The target is an ATP-binding protein from Actinomycetota, possibly just one domain of it: MEIKLGIADVAREISLETEASAEELGAQLKSALADDGILEITDTKGRKVLVPARRVGFIELGSAHARPVGFGAV

The starting antibody Fv, numbered sequentially along its heavy (H:) and light (L:) chains, is: VH: EVQLQESGAELMKPGASVKISCKATGYVSDKYIMEWIKQRPGHSLEWIGEIISWNGLIYYNEKVKGKVTFTADASSNTAYMQLSSLTSEDSAVYYCARIELGPTYWGQGTTLTVSS VL: DIELTQSPATLSVTPGDSVSLSCRASQSVYNFLHWYQQKSHESPRLLIKYANMLVSGIPSRFSGSGSGTDFTLSINSVETEDFGVYFCQQIVRTPLTFGGGTKLDIK

Backbone model:
């Protein structure tokens, strides 16, 4: 699944491919916010994206081959 | 482009309360973090806390717990920080900083003087 | 609280010199470290975000490096407008603490 992250003070959205489900991502973000911690997402190439959960403005969900349909949810 | 305008300098007596405002003008986003920073003369910057627009969470530095209250008025794009039970240790310049999804903006600072 | 220790406290240089300012964290902050410049009677100005991302409009003579606990702000060929105080800030965990600052003075 392709996702896009909107992060405070980062001008470009971060795009990555993940095998995580929307439910898994939501649970990770919620847990990280509760702990004042870090959201860690591993892409399908093994690259890790780390970001303080407080700084995640949105996670936009999409397909690997489609453009996002214009909204995200956190 | 956003511009942040803080309220003017304040001269207060010990024990009083003060409310400092930070108004955002221009092409503002509804997704932001508003932070408040204290700087006593000749000292480093001290993070007071932040309010996050998209989830409503508020974080305070433990050192200011019970002294500081953050509020915001979305209709006027104005954030507020209230300080209560003022002491001479509260004399400082107070900055607001607005962190959007991309750019970061700083207010000009509000000088608070608490006469002992 | 995560403590940030900046060194040296003061650095005296001649315009044209290249300098490095150190920031050390009491525990890992990964790459979640910002650098600010503050000139006399001005608001802080963000120079570098996330250890090494140069902010738009900041001169390219500024750069940041490091991760974990050890971070460096580098200024290649210091100019007269660069004199002031430089602060690091960690943004990994609240309170989002600042270092004590490094004053960059003209020699």
């Amino acid at each position: 699944m392709e996702i896009k992250l909107g992060i405070a003070d980062v001008a470009r959205e971060i795009s990555l491919e993940t095998e995580a489900s929307a439910e898994e991502l939501g649970a990770q973000l919620k847990s990280a916010l509760a702990d004042d911690g870090i959201l860690e997402i591993t892409d399908t190439k093994g690259r890790k994206v780390l970001v303080p959960a407080r700084r995640v403005g949105f996670i936009e969900l999409g397909s690997a081959h489609a453009r996002p349909v214009g909204f995200g949810a956190v | 482009e956003v511009q942040l305008q803080e309220s003017g300098a304040e001269l207060m007596k010990p024990g009083a309360s003060v409310k400092i405002s930070c108004k955002a003008t221009g092409y503002v986003s509804d997704k932001y973090i508003m932070e408040w920073i204290k700087q006593r003369p000749g000292h480093s910057l001290e993070w007071i806390g932040e309010i996050i627009s998209w989830n409503g969470l508020i974080y305070y530095n433990e050192k200011v717990k019970g002294k500081v209250t953050f509020t915001a008025d979305a209709s006027s794009n104005t954030a507020y920080m209230q300080l209560s039970s003022l002491t001479s240790e509260d004399s400082a310049v107070y900055y607001c900083a607005r962190i959007e999804l991309g750019p970061t903006y700083w207010g000009q600072g509000t000088t608070l003087t608490v006469s002992s | 609280d995560i403590e940030l220790t900046q060194s040296p406290a003061t650095l005296s240089v001649t315009p044209g010199d290249s300098v490095s300012l150190s920031c050390r964290a009491s525990q890992s902050v990964y790459n979640f470290l910002h650098w600010y410049q503050q000139k006399s009677h001005e608001s802080p100005r963000l120079l570098i975000k996330y250890a090494n991302m140069l902010v738009s409009g900041i001169p390219s003579r500024f750069s940041g490096s490091g991760s974990g606990t050890d971070f460096t702000l580098s200024i290649n060929s210091v100019e007269t407008e660069d004199f002031g105080v430089y602060f690091c800030q960690q943004i990994v965990r609240t309170p989002l603490t600042f270092g004590g600052g490094t004053k960059l003075d003209i020699k």

All structures and binding outcomes here are computed predictions rather than measurements.

## Mutant 1: L:I91L

Basically, L:I91L pushes predicted binding nowhere, so the starting design remains the reference. In CDR-L3, L:Ile91 rests against target Arg55 and hydrogen bonds to target Arg54 through its backbone. Leucine keeps the bond but loses the Arg55 packing. Elsewhere, L:Tyr50 gains a hydrogen bond to Arg55 and H:Leu101 leaves target Ala8, so gains and losses may cancel.

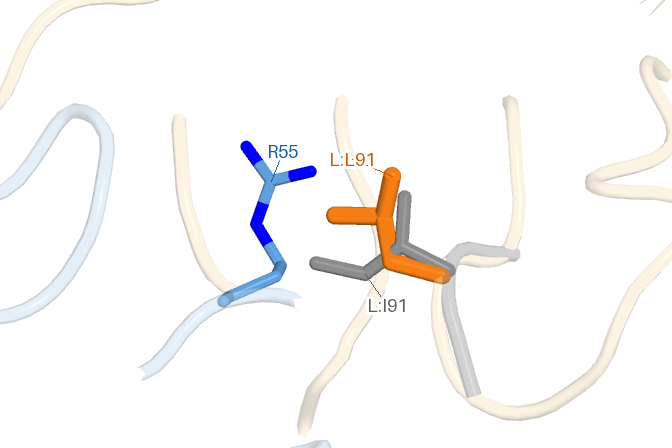
L:I91L beside target Arg55, with the old side chain gray, the new one orange and the target blue. In every panel, a dashed line is a polar contact in that particular model; the text counts only contacts that most of the models share.

## Mutant 2: L:Y50D

When you put L:Y50D into the binder, modelled affinity holds, and the reference stays. L:Tyr50 in CDR-L2 hydrogen bonds to target Asp9 and the Ala8 backbone while lying against Asp9 and Val10. Aspartate merely grazes Val10. The L:Phe32 contact with target Ile38 and the L:Val92 backbone bond to Arg54 also go. The contacts don't explain why these losses cost so little.

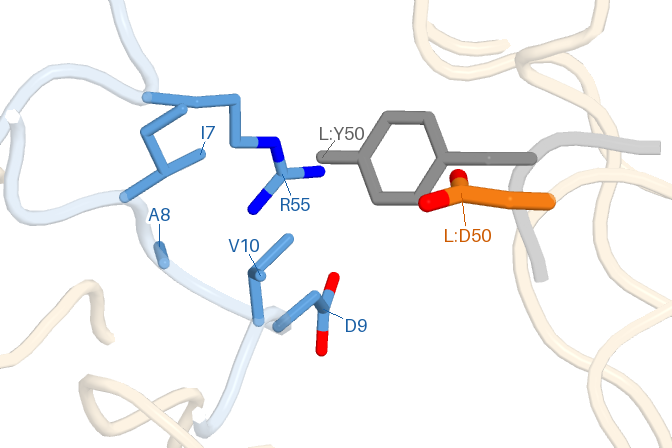
L:Y50D with target Ile7, Ala8, Asp9, Val10 and Arg55.

## Mutant 3: H:T104H and L:V92S

All told, the variant with H:T104H and L:V92S is predicted to bind far more strongly, and it becomes the reference. In CDR-H3, H:Thr104 hardly reaches target Asp9, whereas the longer histidine presses against it and forms a hydrogen bond. Meanwhile, L:Tyr50 loses its own bond to Asp9. In CDR-L3, serine gives up valine's contact with target Ile38 but keeps the backbone bond to Arg54. Histidine is a plausible partner for a carboxylate, but the substitutions arrive together, so this mutant cannot divide the credit.

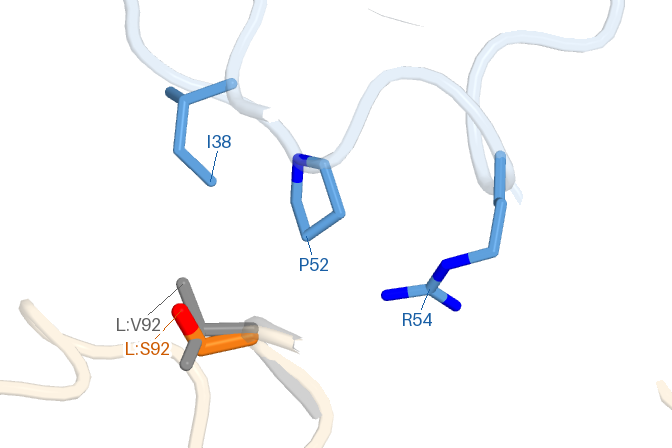
L:V92S with target Ile38, Pro52 and Arg54.

## Mutant 4: L:F32Y

The L:F32Y variant loses a great deal of predicted affinity and is dropped. L:Phe32 in CDR-L1 sits on a hydrophobic target patch made of Ile38, Leu50, Val51 and Pro52. Tyrosine trades the Leu50 packing for hydrogen bonds to the Leu50 and Val51 backbone, and H:Leu101 gains a backbone bond with target Ala11. Burying a hydroxyl may cost more in lost hydration or altered fit than those bonds repay.

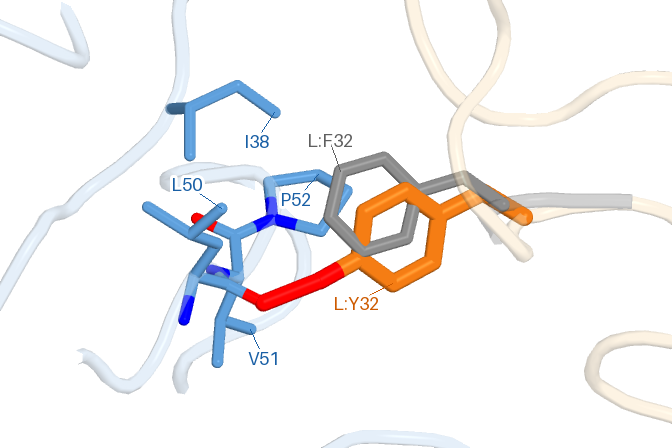
L:F32Y with target Ile38, Leu50, Val51 and Pro52.

## Mutant 5: L:F32L

Should L:F32L be made, recognition of the target is expected to deteriorate, so phenylalanine stays. Leucine reaches only Pro52 of the same patch. New contacts from H:Ile33 to target Arg55 and from L:Leu96 to Arg54 don't make up the difference. Being hydrophobic is apparently not enough here without the breadth of the ring.

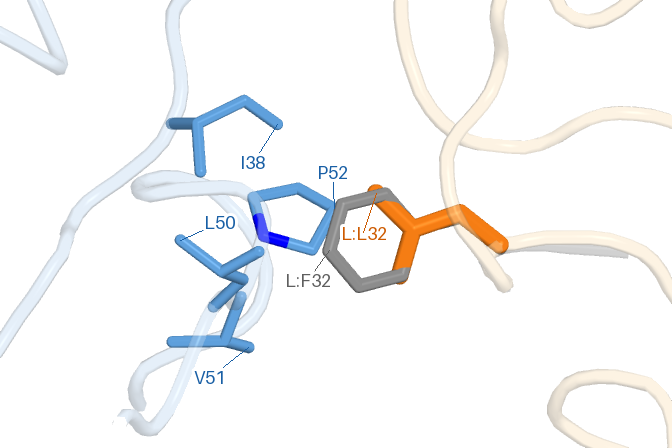
L:F32L against target Ile38, Leu50, Val51 and Pro52.

## Mutant 6: H:E100D

With H:E100D applied, computed binding is sharply reduced, and the reference keeps glutamate. Either residue at this CDR-H3 position bonds backbone to backbone with target Asp9, so the differences lie elsewhere. H:Glu50 moves its salt bridge from target Arg54 to Arg55, H:Ile33 replaces H:Trp54 against Arg55, and L:Tyr50 replaces L:His34 in bonding to Asp9. Shortening the side chain, even at the same charge, may change how the loop seats the binder.

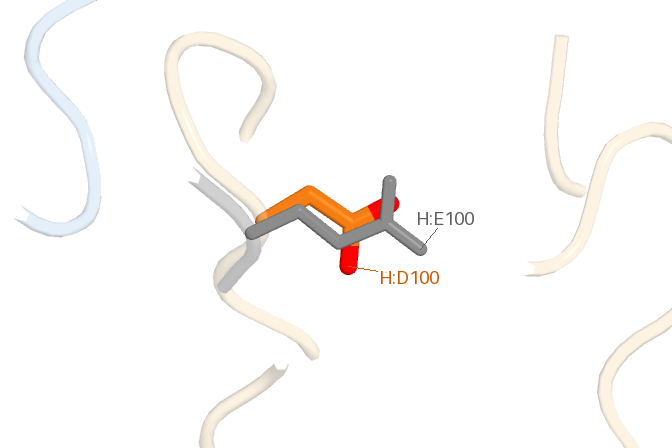
H:E100D, with no target residue close enough to draw.

## Mutant 7: L:L96H

Basically, L:L96H leaves predicted binding where it is, and it is not adopted. L:Leu96 in CDR-L3 only brushes target Arg54 and Arg55, while histidine hydrogen bonds to both and leans on Arg54. H:Glu50 again switches from Arg54 to Arg55, H:Ile33 takes over from L:Ile91 against Arg55, and L:His34 loses its bond to target Asp9. This looks like an even exchange of contacts.

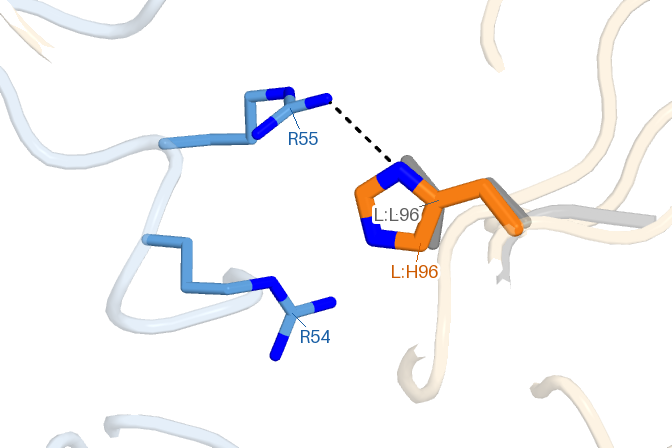
L:L96H with target Arg54 and Arg55.

## Mutant 8: H:Y59T and H:G102Y

When you put H:Y59T and H:G102Y into the binder, modelled affinity falls steeply, so neither is kept. In CDR-H2, threonine preserves tyrosine's contact with target Arg54 and adds a hydrogen bond. In CDR-H3, H:Gly102 skims target Ile7, Asp9, Val10 and Ala11, and its replacement lies against Val10 and Ala11.

Around them, the backbone bond with Asp9 shifts from H:Glu100 to H:Leu101, and H:Ile99 loses Asp9. Target Arg55 gains H:Ile33 and H:Glu50 but loses H:Trp54. The bulky ring may displace CDR-H3, though neither substitution can be blamed alone.

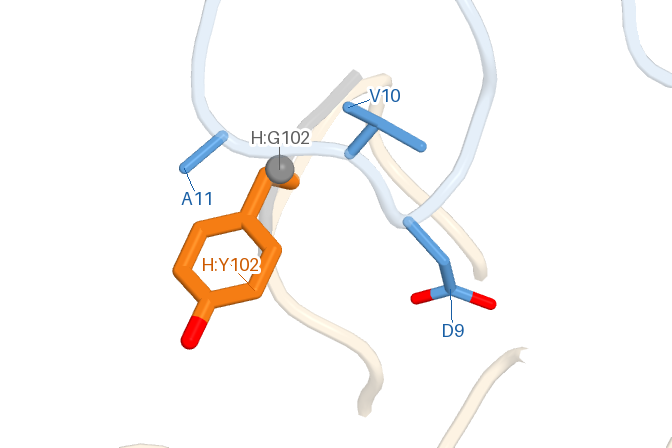
H:G102Y with target Asp9, Val10 and Ala11.

## Mutant 9: H:L57R

All told, the H:L57R variant is predicted to bind about the same, and the reference is unchanged. H:Leu57 in CDR-H2 scarcely meets Leu33 on a target helix, while the longer arginine settles against it. That extra contact seems to be worth little.

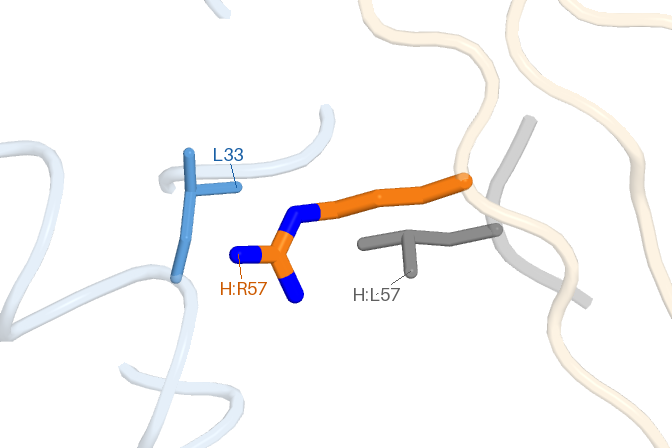
H:L57R beside target Leu33.

## Mutant 10: L:F32Q

The L:F32Q variant loses computed affinity and is set aside. Glutamine hydrogen bonds to the target Leu50 backbone and still meets Pro52, but phenylalanine's packing with Ile38, Leu50 and Val51 is gone. H:Ile33 picks up target Arg55. As with tyrosine, a polar bond seems a poor replacement for nonpolar coverage of this patch.

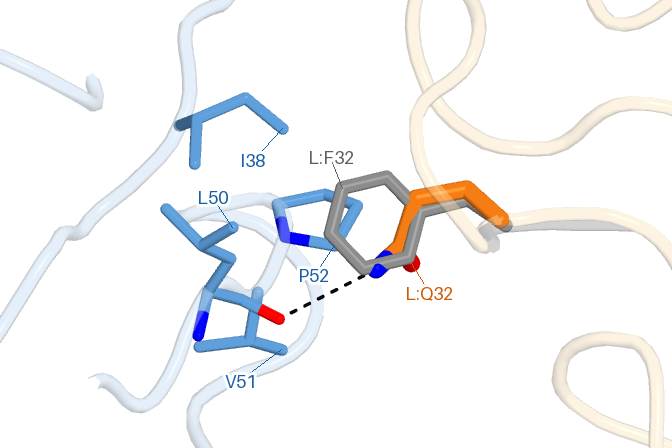
L:F32Q near target Ile38, Leu50, Val51 and Pro52.

## Mutant 11: L:Y50D

Should L:Y50D be made in the current reference, recognition is predicted to improve, and this mutant becomes the new reference. Tyrosine's bond to the target Ala8 backbone and its packing with Asp9 and Val10 give way to a faint contact with Val10.

The same substitution is neutral in mutant 2, before H:T104H and L:V92S. With those present, tyrosine has already lost its bond to Asp9, and removing it disturbs no other contacts. That may make it cheaper to replace, and a negative charge may suit nearby target Arg55, although the contact changes alone don't explain the gain.

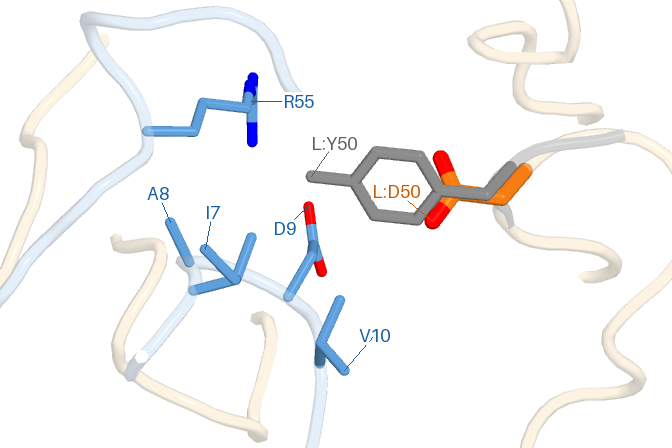
L:Y50D among target Ile7, Ala8, Asp9, Val10 and Arg55.

## Mutant 12: H:K31R

With H:K31R applied, predicted binding is maintained, and lysine stays. H:Lys31 in CDR-H1 lightly touches target Gly57 and Phe58. Arginine keeps the charge and adds a hydrogen bond to the Gly57 backbone, which perhaps does little more than replace a bond to water.

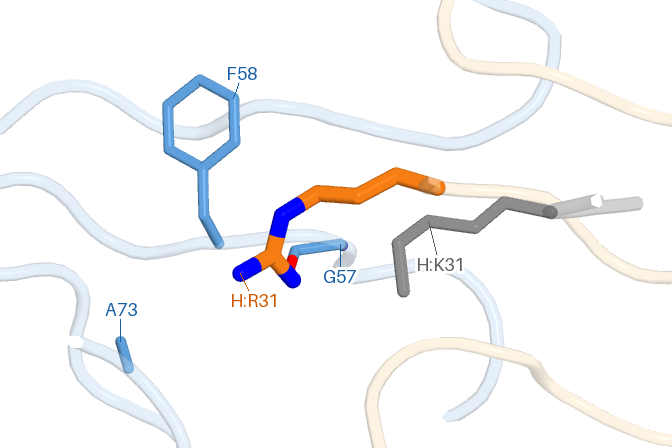
H:K31R with target Gly57, Phe58 and Ala73.

## Mutant 13: H:G102A

Basically, H:G102A pushes predicted binding far downward, and it is discarded. Glycine lies lightly along target Ile7 and Asp9 through Ala11, but the alanine variant cannot be placed on the target with confidence, so there are no new contacts to interpret. Possibly even a methyl group is too large, or the loop needs a backbone shape that favors glycine.

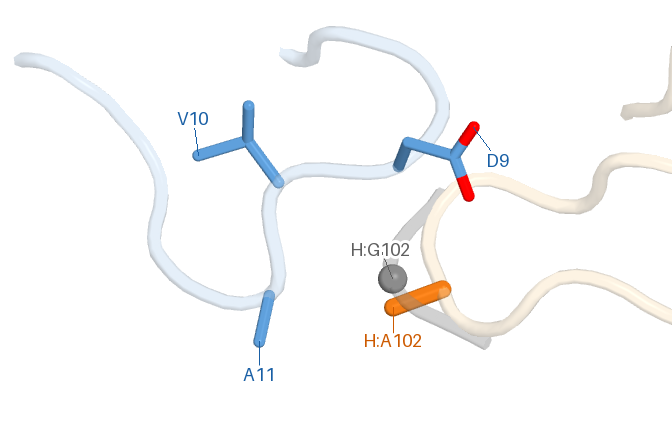
H:G102A with target Asp9, Val10 and Ala11.

## Mutant 14: H:G102D

When you put H:G102D into the binder, computed affinity drops heavily, so glycine remains. Aspartate settles against target Ala11. Its neighbor H:Leu101 gains a backbone bond with target Val10 but loses Ala8 and Phe58, and H:His104 stops packing against Asp9. Together with the alanine and tyrosine mutants, this suggests that a side chain here upsets the loop's fit whatever its chemistry.

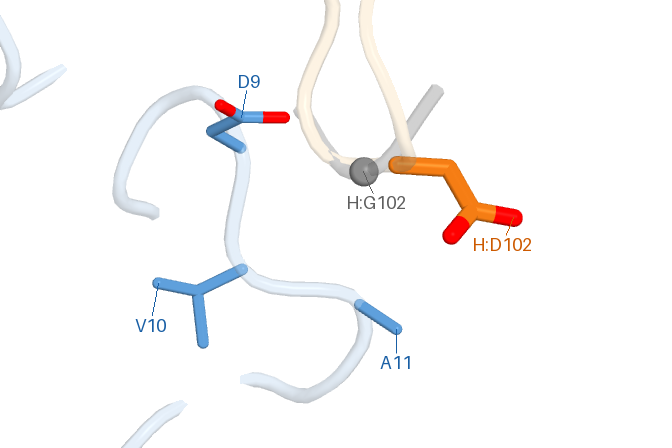
H:G102D near target Asp9, Val10 and Ala11.

## Mutant 15: H:H104N

All told, the H:H104N variant is expected to bind far more weakly, and histidine is retained. Asparagine still hydrogen bonds to target Asp9 but no longer packs against it, which suggests that the ring supplies something the bond alone cannot. This supports a role for histidine in mutant 3, while leaving the contribution of L:V92S unknown.

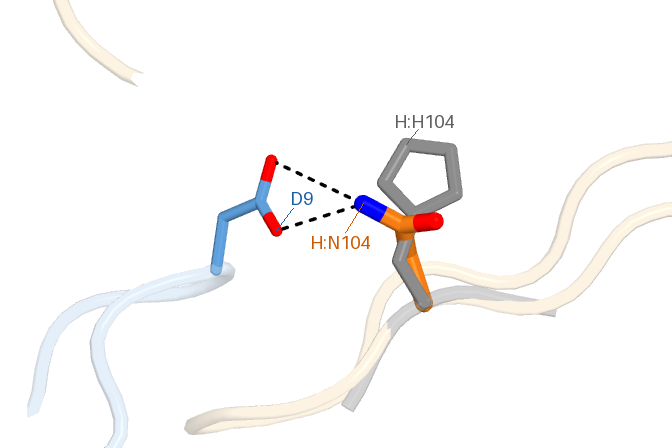
H:H104N beside target Asp9.

## Mutant 16: L:I91L

The L:I91L variant of the current binder gains predicted affinity and becomes the reference. As in mutant 1, leucine keeps the backbone bond to target Arg54 and gives up the packing with Arg55. This time, framework residue L:Lys49 gains a salt bridge with target Asp9, which may account for the improvement. The background now carries H:T104H, L:V92S and L:Y50D, so the value of this small change in shape appears to depend on its surroundings.

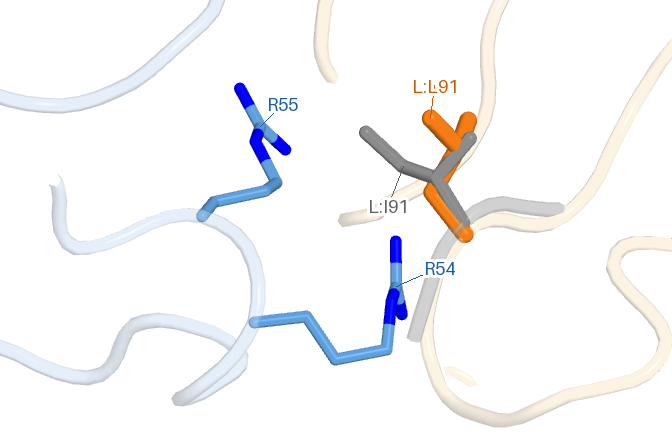
L:I91L with target Arg54 and Arg55.

## Mutant 17: H:M34S

Should H:M34S be made, recognition is expected to continue essentially unaltered, so the reference stands. Neither methionine nor serine at this CDR-H1 position makes lasting contact with the target. Elsewhere, L:Ser92 gains a backbone bond to target Arg54 while L:Leu96 loses its packing there, apparently an even trade.

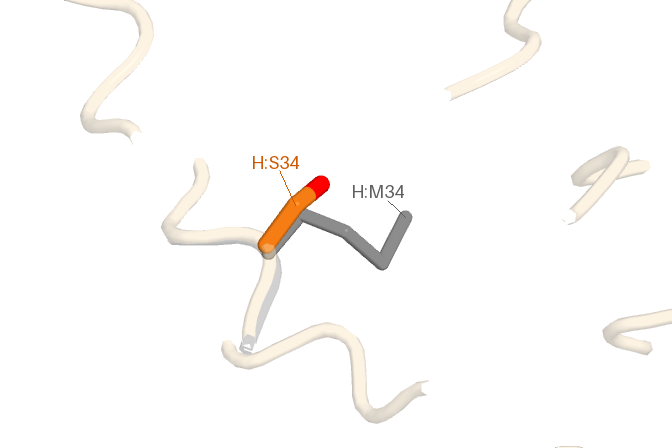
H:M34S, with no target residue near enough to show.

## What the target wants

The best design overall is mutant 16, which carries H:T104H, L:Y50D, L:I91L and L:V92S. It is predicted to bind far better than the starting design, and its interface is modelled with confidence.

Its sequence is: VH: EVQLQESGAELMKPGASVKISCKATGYVSDKYIMEWIKQRPGHSLEWIGEIISWNGLIYYNEKVKGKVTFTADASSNTAYMQLSSLTSEDSAVYYCARIELGPHYWGQGTTLTVSS VL: DIELTQSPATLSVTPGDSVSLSCRASQSVYNFLHWYQQKSHESPRLLIKDANMLVSGIPSRFSGSGSGTDFTLSINSVETEDFGVYFCQQLSRTPLTFGGGTKLDIK

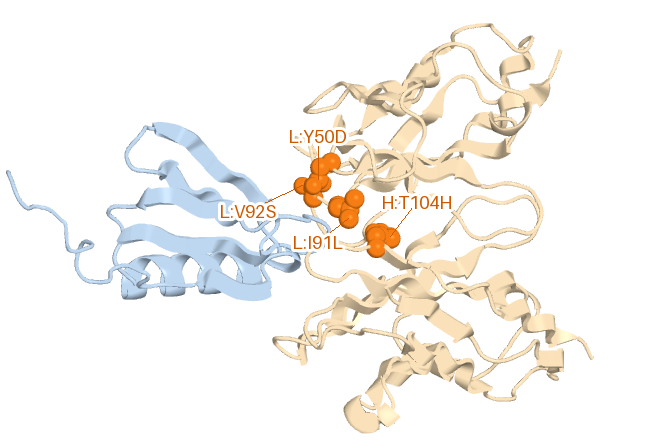
The final complex, with the target pale blue, the binder pale orange and the side chains that differ from the start as orange spheres.

The predictions favor a binder that surrounds target Asp9, using a histidine at H:104, a hydrogen bond from L:His34 and a salt bridge from L:Lys49. CDR-H3 runs alongside, with H:Glu100 and H:Gly102 bonding to the target backbone and H:Ile99 and H:Leu101 supplying nonpolar contact. On the target's Ile38, Leu50, Val51 and Pro52 patch, they favor phenylalanine at L:32, with L:Tyr30 beside it.

The target's arginines are met by acidic side chains: in the final model H:Glu50 pairs with Arg54 and L:Asp50 with Arg55. H:Ile52, H:Trp54, H:Tyr59 and L:Leu96 pack around them, and L:Thr94 hydrogen bonds to target Asp36.

The predictions argue against adding a side chain at H:102, shortening H:Glu100, swapping the H:His104 ring for an amide, or making L:32 smaller or more polar. They often give no reward for an extra hydrogen bond. They do favor retrying neutral substitutions after the interface changes, since L:Y50D and L:I91L help only in the later backgrounds.